Side-chain replacements in a minibinder against a Flavobacterium OmpA family protein

The starting design is a 67-residue minibinder that lays two helices against an OmpA family protein from Flavobacterium sp. Nothing here comes from a binding measurement; every structure and every outcome is predicted.

Target sequence: MLRKISILFILICGVELSAQEQISFYFDSNKFELNKKETNKLNQWILTNNNNKIVAIHGFTDEDGTTGFNDTLARKRVDFVYGIVKDQIKIRDDFKTLSFGEKFQQSANKAENRKVTVYY

Starting design: EEEEEEEEEIREKLYDISQIWTEIFLSALANQYERNGGSPNYREDVRELIREFMKYYLDSVLAILQQ

Here is the predicted structure of the unmutated complex.
């Protein structure tokens, strides 16, 4: 019998060979709106990807602050990006947004964790 | 014929969320290794990471199956 951890890990490794398309947009500390540089990046991405469908949007924070504050901040970041894209790019019928707050820190560099990732 | 199309659509959605979650998990695991790879608590830290990941991943799977 494969342990539950081993089964999950095998499934993840098997799926990695078909990497999902994604793009991330980064936020300043304690901000839920993109600065001008990142807003320009988002608008440029929209212009070049308007024929795609958005599958998911996920929001993250760095580790600083309380869990409750970070959960709210991540949601606001997701809502900001979604508000910009929802009328400009098609949304798939199984679309979900998730806000992880400080869960799943993906980088040792805090700035790289202050992000919203759009999957398409 | 309609049942076959629904099963294939469900499989595609499950495949897509599995790809999404694979990237999140692999990135978080690599970061955990960089931060704590030599720690005596590393195995438990990874178990906690997997536990948290499974919570979100299974919720996503169930949402697709219940649609």

The binder's first helix makes most of the contacts. Its Lys13, Asp16 and Arg35 form salt bridges with the target's Asp93, Arg92 and Glu63, respectively. Between them, Ile20 rests on the target's Gln20 and Tyr119, Trp21 covers the target's Leu98 and Phe100, and Asn31 hydrogen-bonds to the backbone of a target loop. Both helices gather around the target's Phe104. Each step below changes the working design, the best one so far, and is compared with it.

Step 1 is Ile20Leu in the first helix, and the short version is that binding is predicted to be much worse. The isoleucine touches the target's Gln20 and Tyr119, whereas the leucine variant has no reliable placement on the target. The two side chains are equally large and similarly hydrophobic, so shape may matter here: isoleucine branches at the beta carbon, leucine one carbon farther out. Ile20 stays.

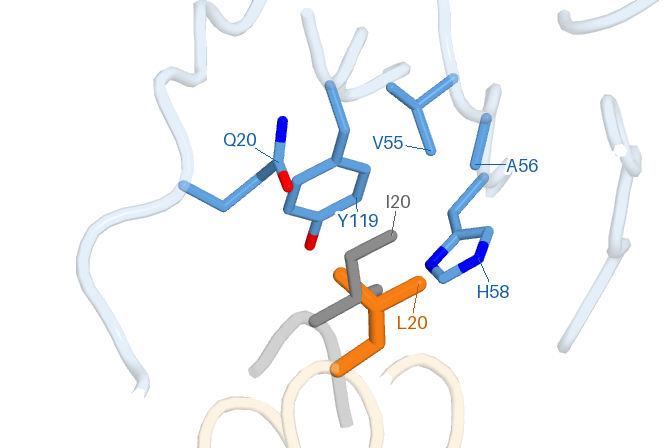
Ile20Leu near the target's Gln20, His58 and Tyr119, with the old side chain in gray, the new one in orange and target residues in blue. These views use one predicted model apiece and draw its polar contacts as dashes; the text counts only contacts that most of the models share.

Step 2 makes Phe53Val in the second helix, and this variant is predicted to bind better. The phenylalanine only grazes the target's Phe104, while the smaller valine sits against it. Binder Trp21 also reaches that ring, and binder Gln67 gains contacts with the target's Asp93 backbone and Asp94, although the binder's Gln19 and Glu52 each lose a contact. Removing bulk may let the helices settle around Phe104. Val53 enters the working design.

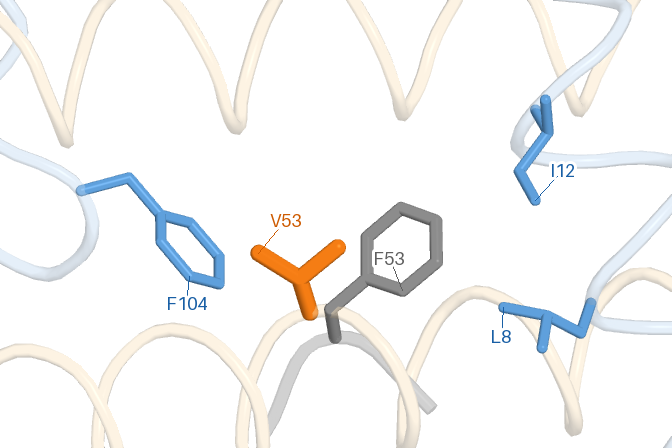
Phe53Val beside the target's Leu8, Ile12 and Phe104.

Step 3 combines Glu23Asp and Ile24Thr in the first helix with Leu58Val in the second. In their presence, predicted binding is greatly diminished. Position 23 still brushes the target's Gln22, position 24 still meets its Phe104, and position 58 has no lasting target contact either way. The binder shifts, however, with its Trp21 reaching the target's His58 and its Gln67 losing the backbone hydrogen bond. This step cannot apportion blame, and all three are dropped.

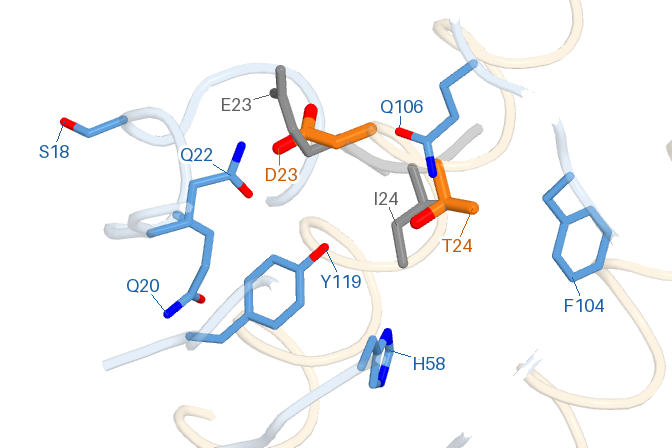
Ile24Thr and Glu23Asp with the target's Gln22, His58 and Phe104.

Step 4 takes Glu23Asp alone. If it goes ahead, the working design is expected to remain by far the better binder. The glutamate only skims the target's Gln22, yet with aspartate no trustworthy complex emerges, so this replacement is damaging by itself. The contacts do not say why, though aspartate holds its charge nearer the backbone and is less favorable in a helix.

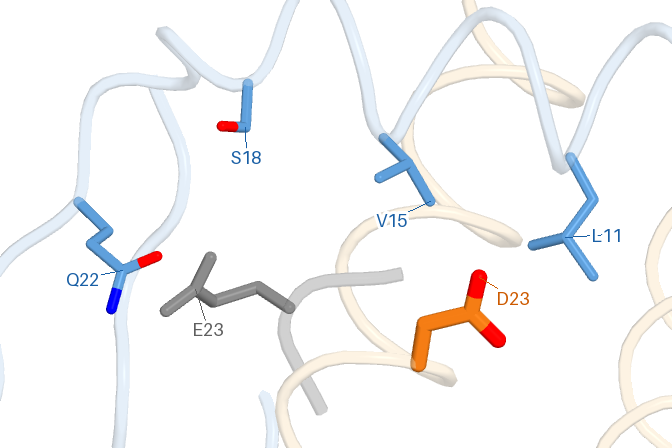
Glu23Asp, laid onto the earlier design's pose, near the target's Val15, Ser18 and Gln22.

Step 5 is Ile20Gln, and in short, computed binding is far worse. A flexible polar side chain replaces the compact one lying against the target's Gln20 and Tyr119, and the binder's position becomes uncertain. Like leucine, glutamine lacks a beta branch, which again suggests a need for that shape. Ile20 is retained.

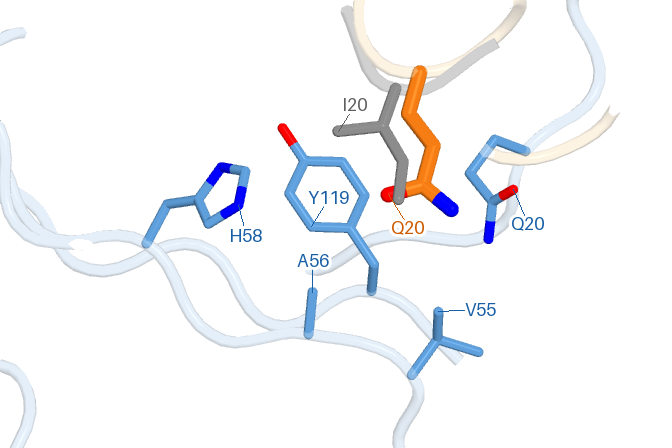
Ile20Gln, superposed on the earlier design's pose, with the target's Gln20, Val55 and Tyr119.

Step 6 makes Trp21Phe in the first helix, and the modelled interface binds better. Tryptophan touches the target's Leu98, Phe100 and Phe104, while phenylalanine keeps only Leu98. Binder Ile24 now reaches Phe100, and binder Gln67 lets go of the target. The smaller ring may preserve a hydrophobic surface while making room for its neighbors. Phe21 is carried forward.

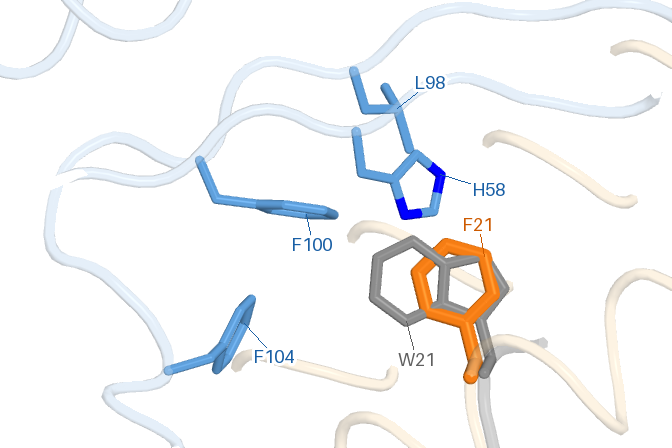
Trp21Phe among the target's Leu98, Phe100 and Phe104.

With Ser60His in the second helix, step 7, predicted binding appears sharply diminished. The serine lies just within reach of the target's Lys96 and Leu98, and the histidine variant finds no dependable binding position. There may be too little room for a ring there. Ser60 stays.

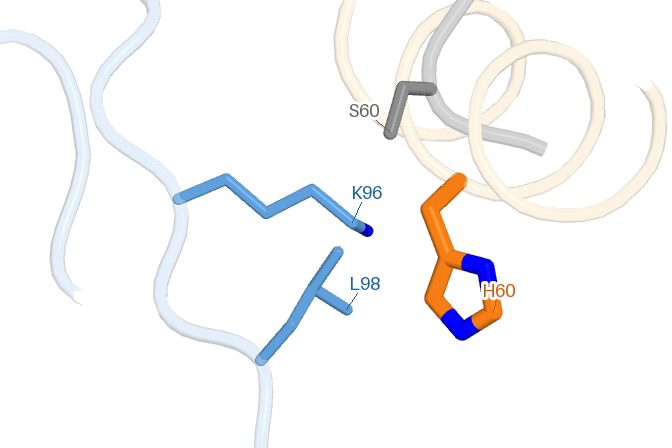
Ser60His, placed on the earlier design's pose, beside the target's Lys96 and Leu98.

Step 8 brings Ser18Asp to the first helix. If it goes ahead, the working design is predicted to be much the stronger binder. The serine makes slight contact with the target's Leu11 and Gly14, while the aspartate variant cannot be placed with confidence. A charge beside this nonpolar stretch is plausibly costly, and the serine is kept.

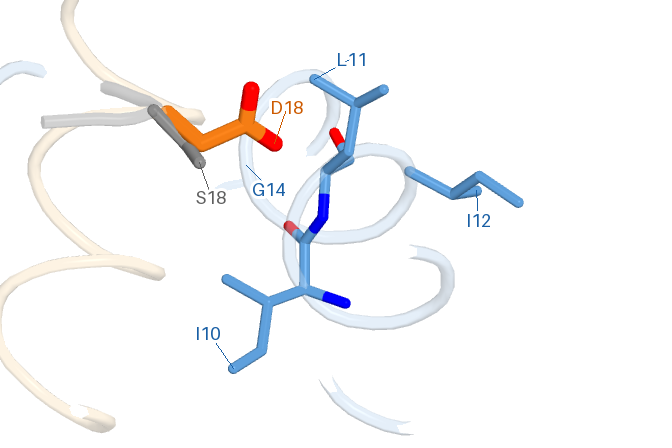
Ser18Asp, overlaid on the earlier design's pose, near the target's Leu11, Ile12 and Gly14.

Step 9 is Glu52Tyr in the second helix, and the short version is that binding is predicted to be much weaker. The glutamate leans on the target's Phe104. Tyrosine could in principle stack on that ring, but no convincing complex forms, perhaps because the space around Phe104 is already filled. Glu52 remains.

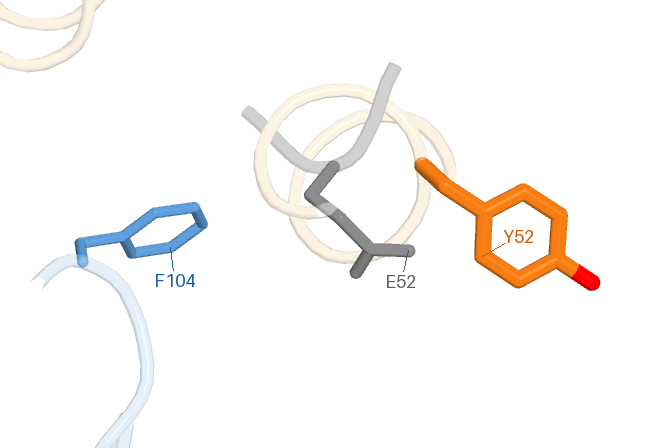
Glu52Tyr, laid onto the earlier design's pose, next to the target's Phe104.

Step 10 joins Lys13Asn, Ile20Thr and Asn31Trp, all in the first helix, and this variant is computed to bind far worse. Beforehand, Lys13 pairs with the target's Asp93, Ile20 meets its Gln20 and Tyr119, and Asn31 hydrogen-bonds to the backbone of its Gln105 and Ala108. Afterward the placement is unreliable. Losing a charge, a hydrophobic contact or a small amide could each hurt, and their shares are unknown. None is adopted.

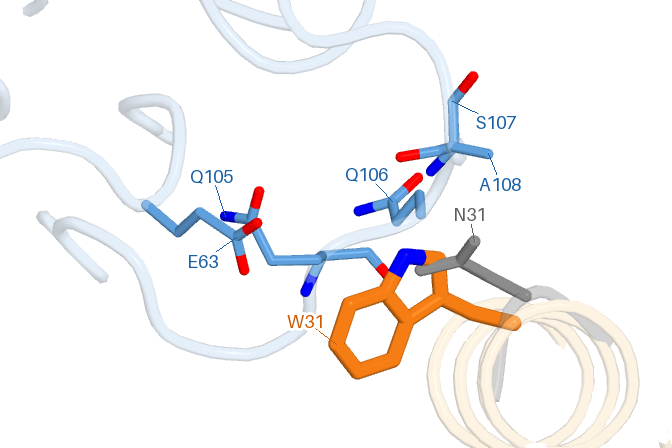
Asn31Trp, superposed on the earlier design's pose, by the target's Glu63 and Gln105 to Ala108.

In the presence of Phe21Arg, step 11, predicted binding falls steeply. The phenylalanine lies on the target's Leu98, whereas arginine leaves the binder without a credible position. Both aromatic residues tried here support a complex, which suggests that this hydrophobic patch accepts a ring much more readily than a charge. Phe21 stays.

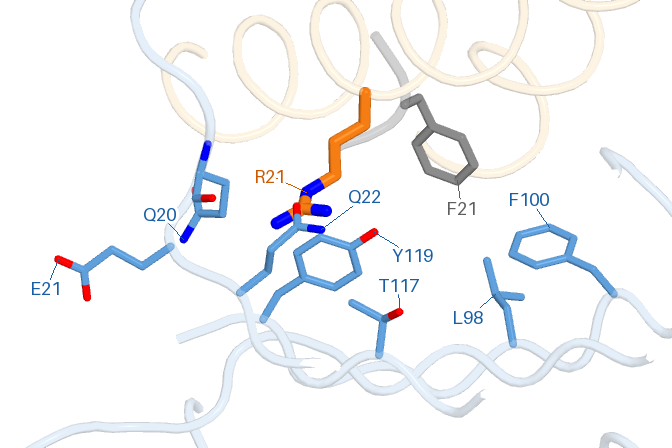
Phe21Arg, placed on the earlier design's pose, near the target's Leu98, Phe100 and Tyr119.

Step 12 combines Glu23Asn and Arg35His in the first helix with Leu65Asp in the second. If these go ahead, the working design is predicted to stay far ahead. Asn23 only brushes the target's Gln20 and Gln22, and position 65 remains without a stable target contact. The shorter, mostly neutral His35 loses the salt bridge to the target's Glu63. That is a plausible cause, but it is not isolated, and the set is discarded.

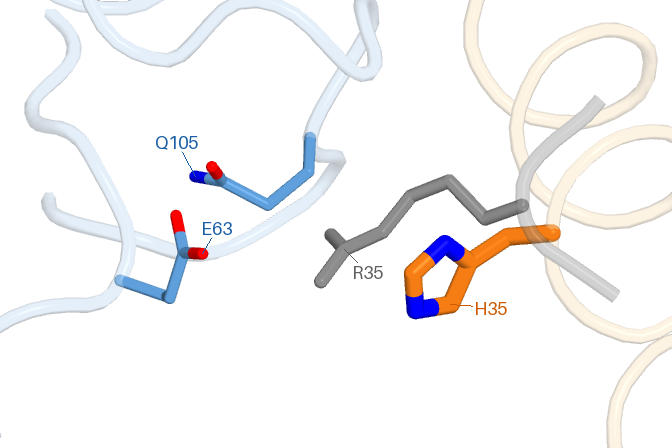
Arg35His with the target's Glu63 and Gln105.

Step 13 is Asp16Arg in the first helix, and in brief, binding is expected to be worse. Aspartate forms a salt bridge with the target's Arg92. Arginine instead pairs with the target's Asp94 and touches its Gln20 and Val55, but brings a positive charge close to Arg92, while binder Phe21 loses the target's Leu98. The new contacts apparently fail to cover those costs, so Asp16 is kept.

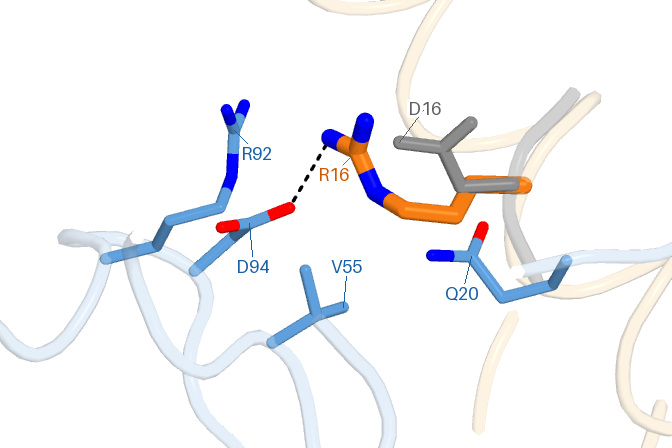
Asp16Arg among the target's Gln20, Val55, Arg92 and Asp94.

Step 14 takes Ile20Thr alone, and the variant is predicted to bind worse. Threonine holds the target's Tyr119 but gives up its Gln20, which binder Gln19 picks up; binder Ile24 also gains the target's Phe60. The loss is milder than with leucine or glutamine, consistent with threonine keeping the beta branch while offering less hydrophobic surface. Ile20 remains.

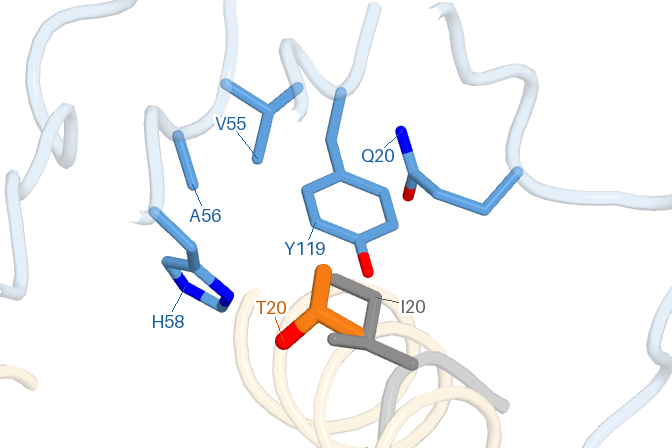
Ile20Thr near the target's Gln20, His58 and Tyr119.

With Glu23Gln in the first helix, step 15, predicted binding appears enhanced. Glutamine grazes the target's Tyr119 as well as its Gln22, and binder Phe21 loses the target's Leu98, so the contacts explain little. Glutamine keeps glutamate's length without its charge. Every variant with a shorter residue here fares badly, though asparagine is only seen alongside other replacements, so length and neutrality may both help. Gln23 joins the working design.

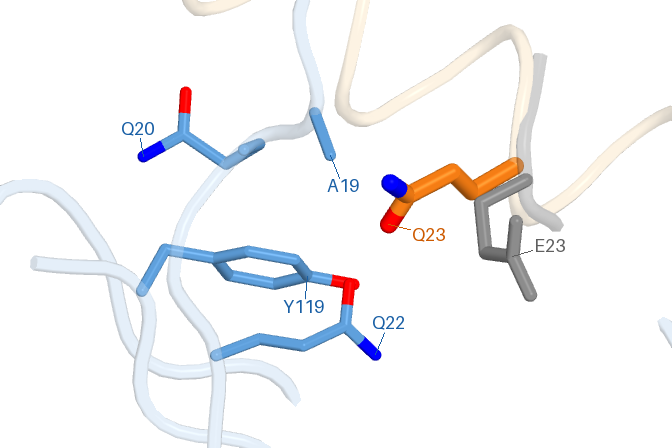
Glu23Gln beside the target's Gln20, Gln22 and Tyr119.

Step 16 combines Glu1Ser at the amino terminus with Phe25Leu and Glu34Lys in the first helix. If they go ahead, the working design is expected to be outperformed. None of these positions holds a lasting target contact before or after, but binder Thr22 now meets the target's Val15. The effect may be indirect, through packing or overall charge, and no single replacement can take the credit. All three are carried forward.

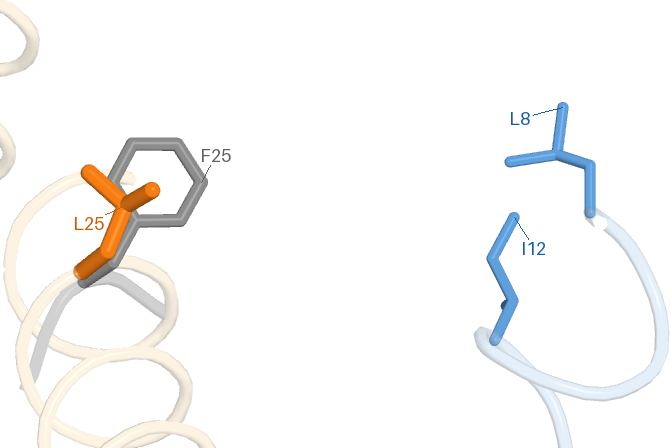
Phe25Leu near the target's Leu8 and Ile12.

Step 17 is Ser27Asn in the first helix, and the short version is little or no change in predicted binding. Asparagine keeps the serine's contact with the target's Gln106 and adds a hydrogen bond to it. That bond may simply replace one with water. Ser27 stays.

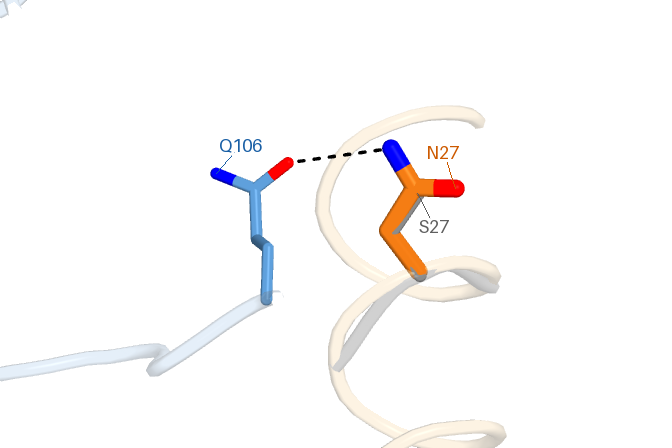
Ser27Asn next to the target's Gln106.

Step 18 makes Ser27Gln, and the modelled interface binds about the same. Glutamine also rests on the target's Gln106, without the hydrogen bond, while binder Thr22 loses the target's Val15. This position seems to tolerate polar residues of several lengths, and the working design is unchanged.

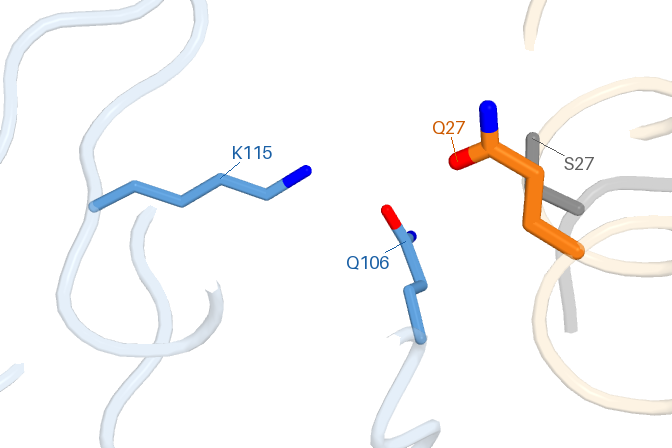
Ser27Gln with the target's Gln106 and Lys115.

In the presence of Leu26Ser in the first helix, step 19, predicted binding is greatly diminished. Neither residue holds a contact with the target, and the only new feature is binder Glu9 approaching the target's like-charged Asp93. That hardly explains so large a loss; leucine may be stabilizing the binder's own helix. Leu26 is retained.

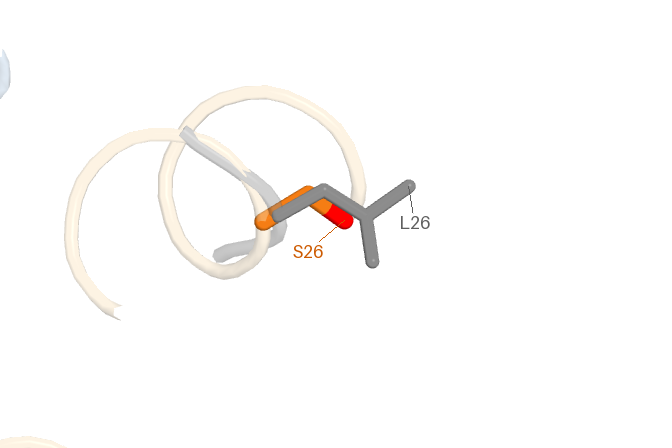
Leu26Ser, with no target residue close enough to be drawn.

The best design overall comes from step 16 and carries Glu1Ser, Trp21Phe, Glu23Gln, Phe25Leu, Glu34Lys and Phe53Val. It is predicted to bind far better than the start, with a confidently modelled interface.

Final design: SEEEEEEEEIREKLYDISQIFTQILLSALANQYKRNGGSPNYREDVRELIREVMKYYLDSVLAILQQ

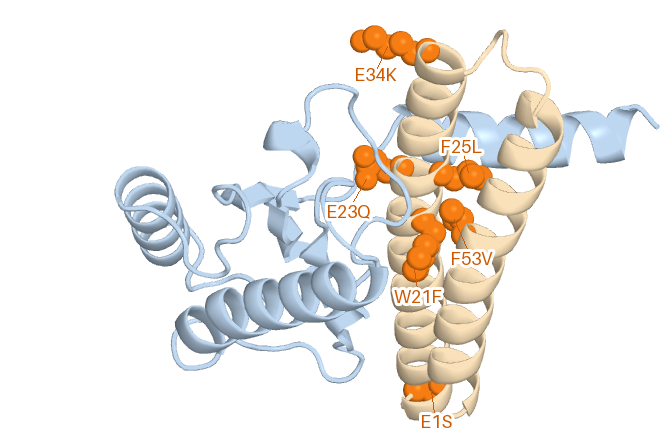
The whole final complex, with the target in pale blue, the binder in pale orange and side chains that differ from the start as orange spheres.

The predictions favor a closely fitted hydrophobic center. In the final model, the binder's Ile24, Ala28, Leu49, Glu52, Val53 and Tyr56 surround the target's Phe104, while its Phe21, Ile24 and Tyr56 cover the target's Phe100. Binder position 21 does best with a modest aromatic ring, 53 with a small hydrophobic residue, and 20 with beta-branched isoleucine against the target's Gln20 and Tyr119.

Around that center, the favored design keeps Lys13, Asp16 and Arg35 opposite the target's Asp93, Arg92 and Glu63. Its Asn31 bonds to the target's loop backbone, and its Tyr15 and Gln19 to the target's Ser18. Of these, only Asp16 is tested alone. Binder position 23 prefers a long, neutral amide, and 27 accepts several polar residues. The predictions argue against a negative charge at 18, a positive one at 16 or 21, rings at 52 or 60, aspartate at 23 and serine in place of Leu26.